# Fitting a minibinder to the PanD regulatory factor

The binder covers a mixed surface on the PanD regulatory factor of Escherichia coli. Hydrophobic side chains from the target's strands, its N-terminus and a nearby helix form a patch, bordered by an arginine-rich loop and other polar groups. The binder, a helical protein of 87 residues, lays its first two helices across this surface.

Target sequence: MKLTIIRLEKFSDQDRIDLQKIWPEYSPSSLQVDDNHRIYAARFNERLLAAVRVTLSGTEGALDSLRVREVTRRRGVGQYLLEEVLRNNPGVSCWWMADAGVEDRGVMTAFMQALGFTAQQGGWEKC

Starting binder: QSIEELFNEAMDLADAIDDIEVESDEEAEEVEATLEVSESAFEDVFGFLLQNADGSASAAARRRVRRRLRRIIRRLRRLLRRRLRRQ

Predicted structure:
Amino acid sequence: MKLTIIRLEKFSDQDRIDLQKIWPEYSPSSLQVDDNHRIYAARFNERLLAAVRVTLSGTEGALDSLRVREVTRRRGVGQYLLEEVLRNNPGVSCWWMADAGVEDRGVMTAFMQALGFTAQQGGWEKC
Amino acid sequence: QSIEELFNEAMDLADAIDDIEVESDEEAEEVEATLEVSESAFEDVFGFLLQNADGSASAAARRRVRRRLRRIIRRLRRLLRRRLRRQ
């Protein structure tokens, strides 16, 4: 069994179930994707354990809705997810993640700083 | 049953328990305690599987993981059955 980071372009029935557990606040119909509005997920044993939304605009990228399922939160899945997103989008020169909806800004800041982001007013930036 | 099937079954059982509304403070404490123990054990199994993704683990280590997953599943099934009877 291997943890892989994938870009979700089509959603299987199981993917929709897993995404509903990761993001109970989103309806399935609100999860539309295209080349500039992407979902990246961590997959393990045919199941999604974490996901993040990416919005691309020119050389800028925005991250939102980063969520890791409880059973995997202490094993670095979120860090690996974001590392792979950055690696797979080398044309992006500046990344932003807003702090809207973040439960613990202090914990998130430590996490984002380990990824090379700098805390700013309203979120985190890596340029 | 493979480790892969047991892992997903345990995850599905935990999800099913979370979908059922808690009706009393006593029930909430029982659910929280059972899930906490099960999630801690499940996280340890997940860590083991990540470290041994290349199939390097011994047969004895794999048997121990299967036994642990079966215990988690049995505990979660017992809780789920109890909660469904109360509905």

All structures and outcomes here are computed by a structural model, so they are plausible but untested. Each step alters the working design, meaning the best binder so far, and every change is to a binder residue.

## Helix 2, the hydrophobic patch and the arginine-rich loop

Problem 1. What does Phe46Glu do in helix 2?

Solution. It scores below the starting design and is dropped. The phenylalanine ring nestles among target Phe44, Leu49, Thr72, Arg75 and Val77, whereas glutamate reaches only Val77, and the binder shifts. A carboxylate probably sits poorly in this largely nonpolar hollow.

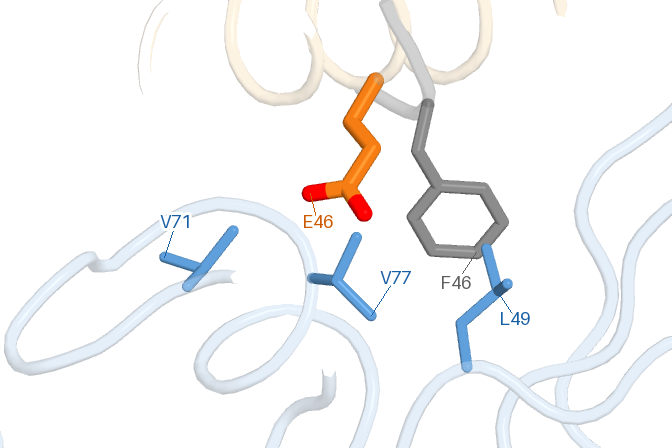
Phe46Glu near target Leu49, Val71 and Val77, with the old binder laid onto the new pose, the old side chain gray, the new one orange and target residues blue. Only one of the repeated predictions is pictured each time, with dashes for its possible hydrogen bonds; the text follows the consensus of the predictions, so the two can differ.

Problem 2. One turn away, how does Glu43Asn fare?

Solution. It is expected to help and is kept. Glutamate forms a salt bridge with target Arg74; asparagine instead hydrogen-bonds to Arg75 and the backbone of Val71 and Arg73. Binder Glu39 also stops crowding the like-charged target Glu70. The gain may owe as much to removing glutamate as to adding asparagine.

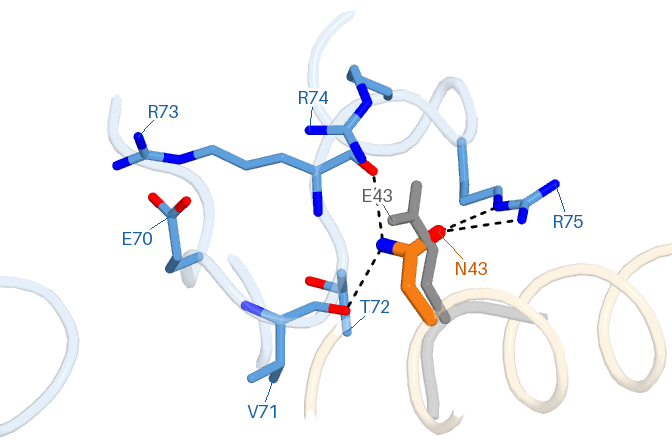
Glu43Asn beside the target loop from Glu70 to Arg75.

## Helix 1 and the charged rim

Problem 3. What follows from Glu4Gly and Met11Leu in helix 1, with Ala53Pro in a loop?

Solution. The trio scores above the working design and replaces it. Glycine retains a backbone hydrogen bond to target Asn45 while giving up packing against it and Met1. Leucine stays against target Arg47 and exchanges Leu49 for Arg69. Proline leaves target Lys2 and only grazes Met1. The credit cannot be divided among them.

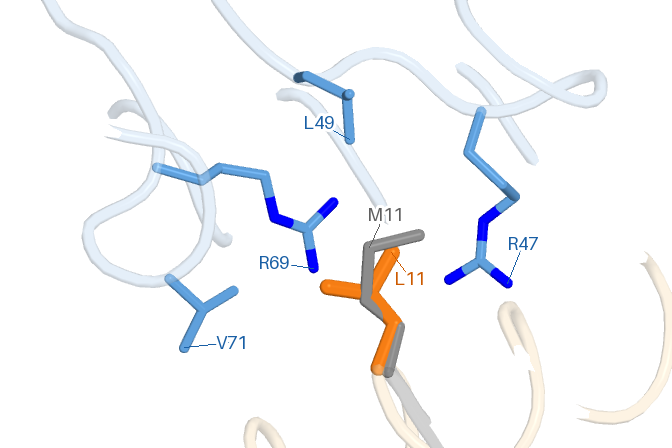
Met11Leu among target Arg47, Leu49, Arg69 and Val71.

Problem 4. How do Ala14Phe, Glu23Gln, Glu39Arg and Asp44Glu perform together?

Solution. They are expected to help, and all are carried forward. Phenylalanine reaches from helix 1 to target Val71, where alanine has no steady partner. On helix 2, the new arginine forms a salt bridge with target Glu70, while position 44 loses its bridge to target Arg75. Loop position 23 makes no lasting contact. Added nonpolar contact and charge pairing are both possible causes.

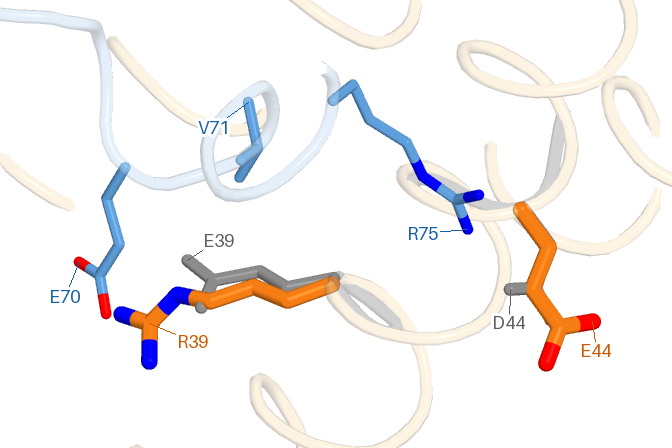
Glu39Arg and Asp44Glu with target Glu70, Val71 and Arg75.

Problem 5. What happens with Gly4His, Leu11Gln and Asp15Gln, all in helix 1?

Solution. The result scores far below the working design. Histidine adds contact with target Met1, but position 11 leaves target Arg47 and position 15 loses its salt bridge to target Arg69. The bridge from binder Asp19 to target Lys21 also disappears. Weaker charge pairing along this basic edge may contribute, though no change is isolated.

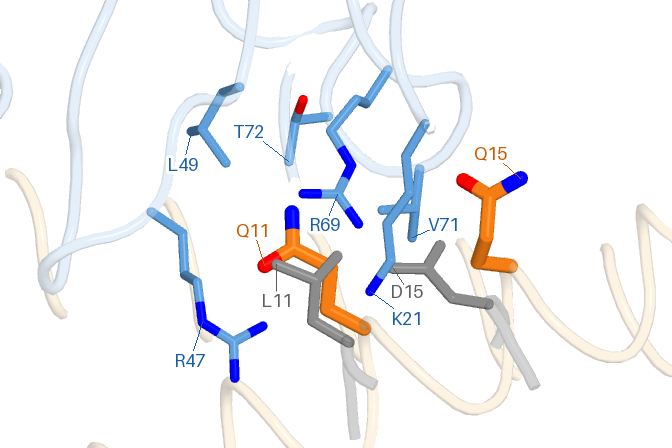
Leu11Gln and Asp15Gln near target Lys21, Arg47, Leu49 and Arg69.

Problem 6. How does Glu5His, early in helix 1, compare?

Solution. It scores about level and is not adopted. Neither side chain holds steady contact with the target, which probably explains the indifference.

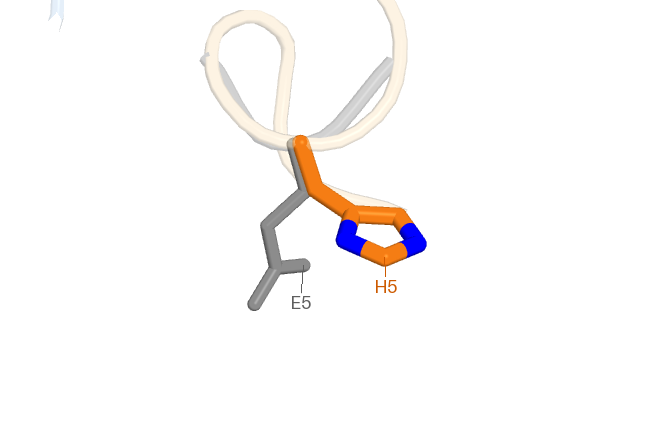
Glu5His, with no target residue close enough to draw.

## Along the target loop and its neighbouring strands

Problem 7. What is the effect of Asp15Tyr, Asn43Asp and Gly47Ser?

Solution. The combination is expected to hurt badly and is discarded. Tyrosine lies against target Lys21 and Arg69 and bonds to the Glu70 backbone, but cannot form the Arg69 salt bridge. The new aspartate trades asparagine's hydrogen bonds for a bridge to target Arg75, which serine also contacts. As in step 5, losing binder Asp15 is a suspect, without proof.

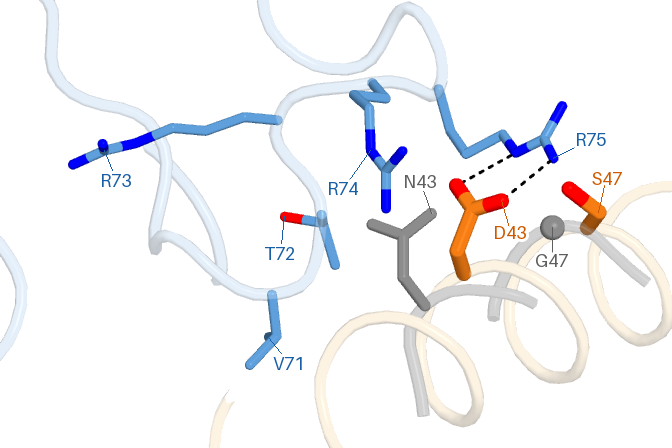
Asn43Asp and Gly47Ser along target Val71 to Arg75.

Problem 8. Where does Phe42Met, in helix 2, leave the design?

Solution. It scores about the same, so phenylalanine stays. Both side chains rest against target Val71, suggesting that this contact does not require an aromatic ring.

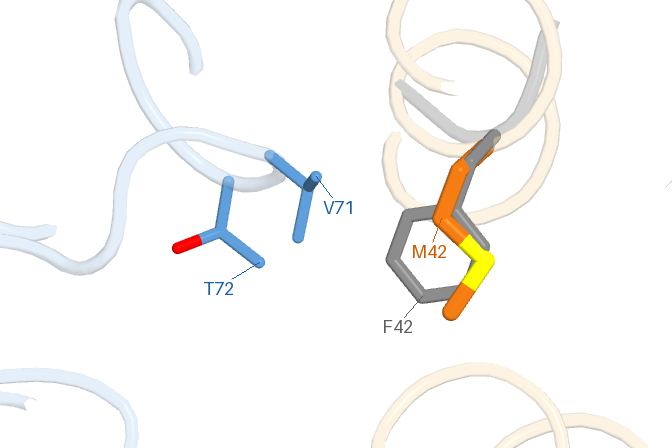
Phe42Met beside target Val71 and Thr72.

Problem 9. What comes of Leu11Met, Arg39Met and Asn43Gly?

Solution. Little difference is expected, and the working design stands. Position 11 swaps target Arg47 for Leu49. Position 39 still touches target Glu70 and Val71 but has no salt bridge, and glycine keeps only a backbone hydrogen bond to target Arg75. The lost polar contacts are either dispensable or offset, perhaps by new backbone bonds from helix 1.

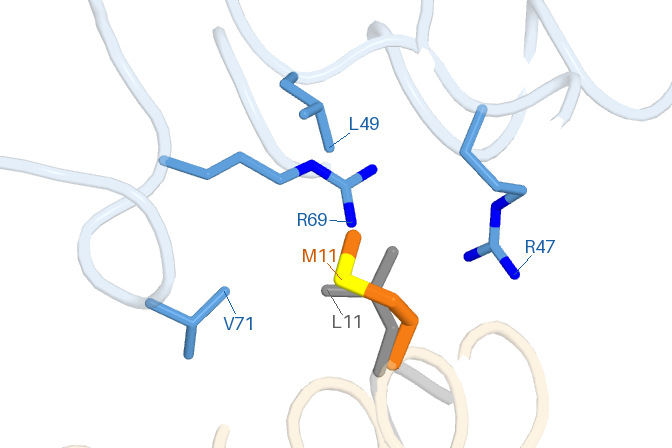
Leu11Met with target Arg47, Leu49, Arg69 and Val71.

Problem 10. How does the set Phe7Trp, Arg39Ala, Glu44Asp and Arg83Phe score?

Solution. It roughly ties the working design and is set aside. Tryptophan in helix 1 keeps target Phe44 and adds Asn45 and Thr72. Alanine gives up the bridge to target Glu70, while aspartate restores the one to Arg75. Position 83, in helix 3, has no steady partner either way. Gains and losses may cancel.

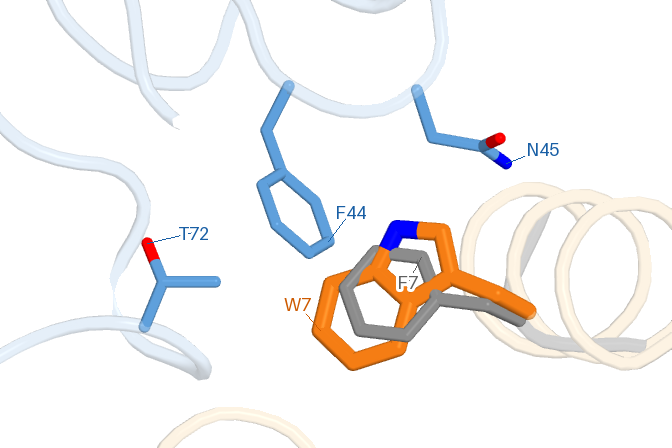
Phe7Trp near target Phe44, Asn45 and Thr72.

Problem 11. What does Asn8Glu do in helix 1?

Solution. It scores slightly below the working design, which keeps asparagine. Both residues touch target Arg47 and hydrogen-bond to Asn45, but only asparagine also bonds to the Asn45 backbone. Its amide can donate a hydrogen bond, unlike a carboxylate, which may explain the small cost. Binder Asn43 also loses some bonds to the loop.

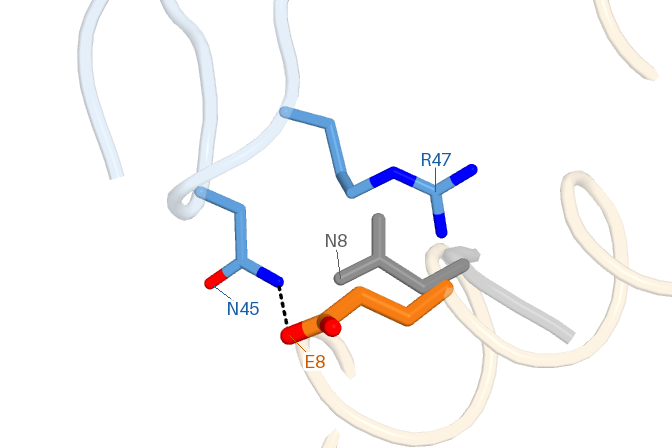
Asn8Glu beside target Asn45 and Arg47.

Problem 12. How does helix 2 respond to Arg39Glu, Asn43Asp and Glu44Asp?

Solution. No real difference is predicted, and none is kept. Position 39 loses its bridge to target Glu70, but binder Asp43 pairs with target Arg74 and Arg75, and binder Asp44 with target Arg75. The basic loop seems to accommodate these acids, so Asn43Asp alone is an unlikely explanation for step 7.

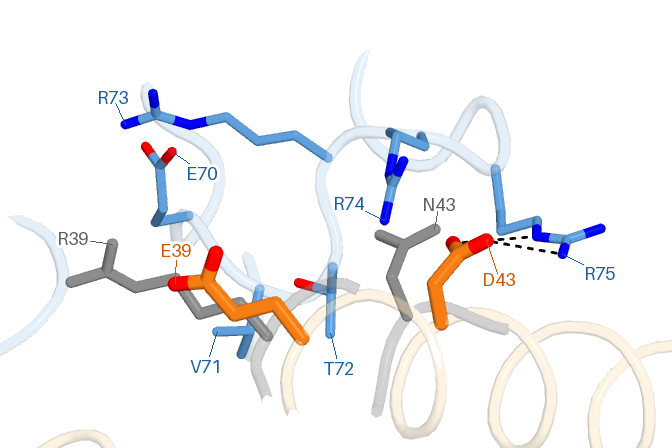
Asn43Asp and Arg39Glu along target Glu70 to Arg75.

## Helix 1 over target Phe44 and Arg47

Problem 13. What does Phe7Trp do by itself?

Solution. It scores on a par with the working design, so phenylalanine remains. The larger ring reaches target Leu49 and Thr72 as well as Phe44. The contacts do not explain why this wider coverage earns nothing.

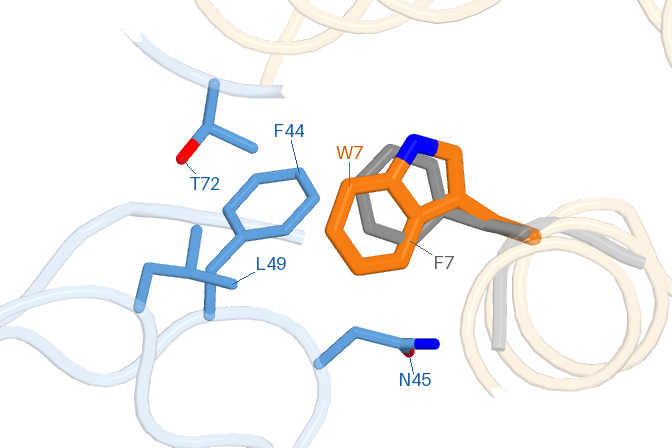
Phe7Trp among target Phe44, Asn45, Leu49 and Thr72.

Problem 14. What if Phe7Trp comes with Phe14Leu, Gln23Glu and Glu44Asp?

Solution. The outcome is about even, and the working design is retained. Tryptophan touches target Phe44, Arg47 and Leu49, aspartate bridges to target Arg75, and position 23 still lacks a partner. Leucine preserves the contact with target Val71, hinting that a smaller hydrophobic residue can serve at position 14.

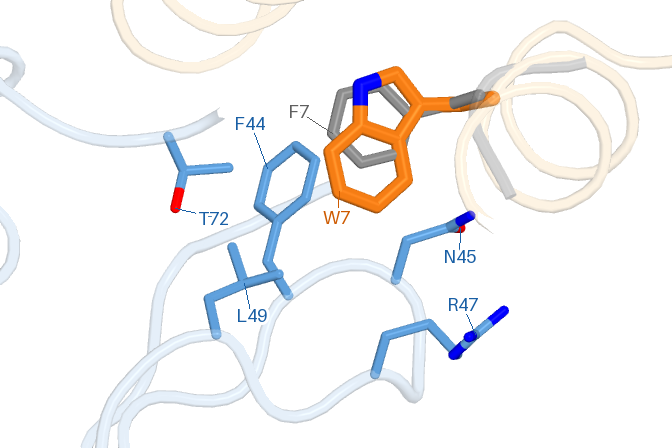
Phe7Trp with target Phe44, Arg47 and Leu49.

Problem 15. How does Asp12Trp fare?

Solution. It is expected neither to help nor to hurt, and is left out. Aspartate's salt bridge to target Arg47 gives way to a glancing touch from tryptophan. Binder Asp15 picks up a bridge to that same arginine, which may compensate.

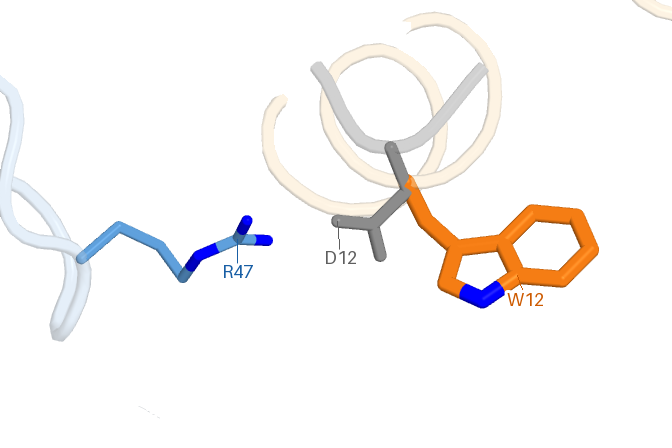
Asp12Trp next to target Arg47.

## Helix 2 and the centre of the interface

Problem 16. What results from Asn43Trp?

Solution. It scores much like the working design, and asparagine stays. Tryptophan loses the hydrogen bond to the target Val71 backbone, retains backbone bonds involving Arg73 and Arg75, and lies along Arg74 and Arg75. The loop apparently accepts side chains of very different sizes here.

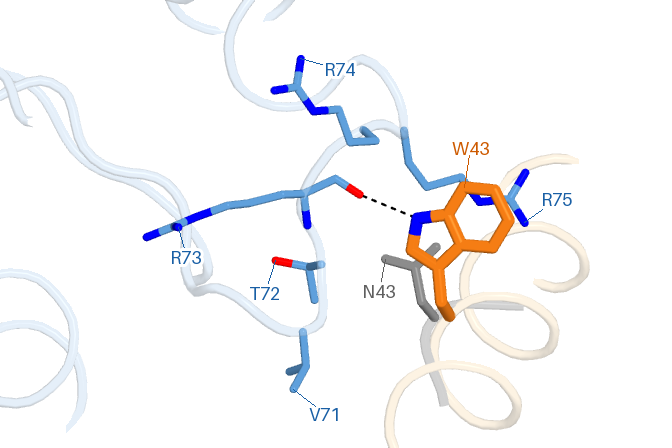
Asn43Trp against target Val71 to Arg75.

Problem 17. What do Gly4Leu, Phe42Leu, Phe46Glu and Asp54Trp do together?

Solution. They score far below the working design and are rejected. Binder Leu4 adds packing against target Met1 and Asn45, binder Leu42 keeps target Val71, and the loop tryptophan finds no steady partner. Glutamate hydrogen-bonds to target Thr72 and the Arg73 backbone but loses Leu49, Arg75 and Val77. Given step 1, Phe46Glu probably accounts for at least part of the fall.

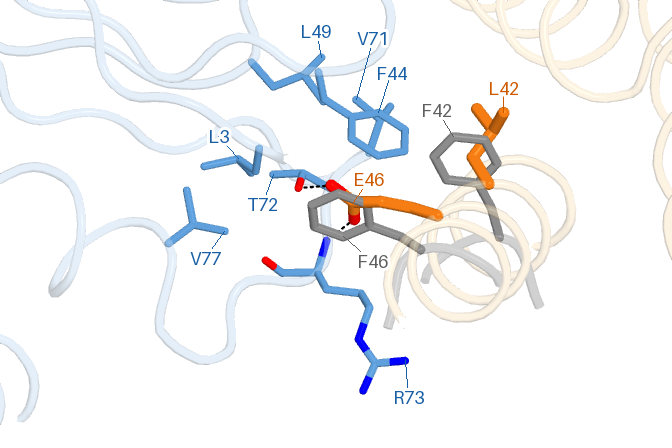
Phe46Glu and Phe42Leu near target Phe44, Leu49, Val71, Thr72, Arg73 and Val77.

Problem 18. How do Gly4Ser, Asp15Trp, Phe46Ile and Pro53Ile compare?

Solution. They are expected to hurt greatly and are not kept. The binder cannot be placed reliably, so its new contacts are unknown. The set removes both the acid that pairs with target Arg69 and the ring that fills the hydrophobic hollow, and either loss could matter.

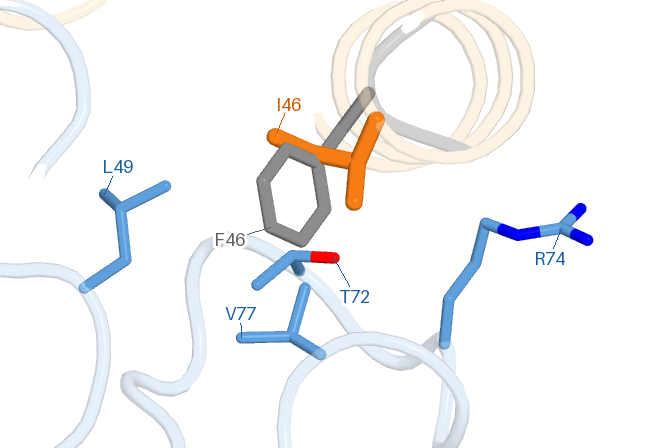
Phe46Ile near target Leu49, Thr72, Arg74 and Val77, with the old binder laid onto the new pose.

## The whole interface

The best design is the one reached in step 4, carrying Glu4Gly, Met11Leu, Ala14Phe, Glu23Gln, Glu39Arg, Glu43Asn, Asp44Glu and Ala53Pro. It scores far above the start, and its interface is predicted with confidence.

Final binder: QSIGELFNEALDLFDAIDDIEVQSDEEAEEVEATLEVSRSAFNEVFGFLLQNPDGSASAAARRRVRRRLRRIIRRLRRLLRRRLRRQ

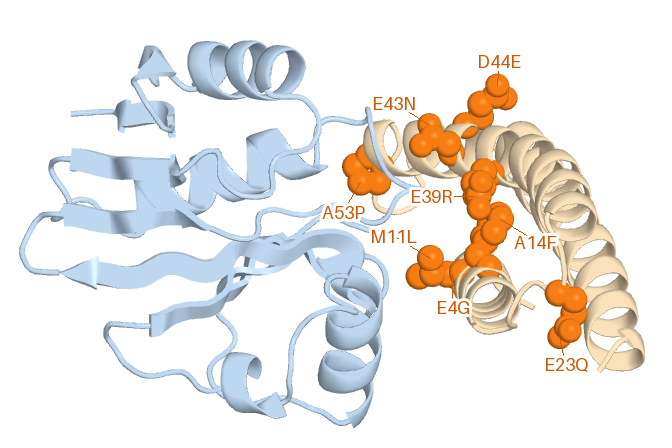
The final complex, with the target pale blue, the binder pale orange and side chains that differ from the start as orange spheres.

The predictions favor a hydrophobic centre built on binder Phe46, seated among target Phe44, Leu49, Thr72 and Val77, with binder Phe7, Leu49 and Leu50 also covering target Phe44. Nonpolar residues at binder positions 14 and 42 meet target Val71, with some freedom of shape, and leucine or methionine suits position 11. Extra bulk at position 7 brings no expected gain.

Around that centre, they favor binder Asp15 facing target Arg69, although this rests on combined changes, and slightly prefer asparagine to glutamate at position 8, opposite target Asn45. Asparagine beats glutamate at position 43, but other residues can match it, and the salt bridges from positions 12, 39 and 44 appear negotiable. Above all, the predictions argue against putting an acid at position 46, and against combinations that remove the acid at position 15.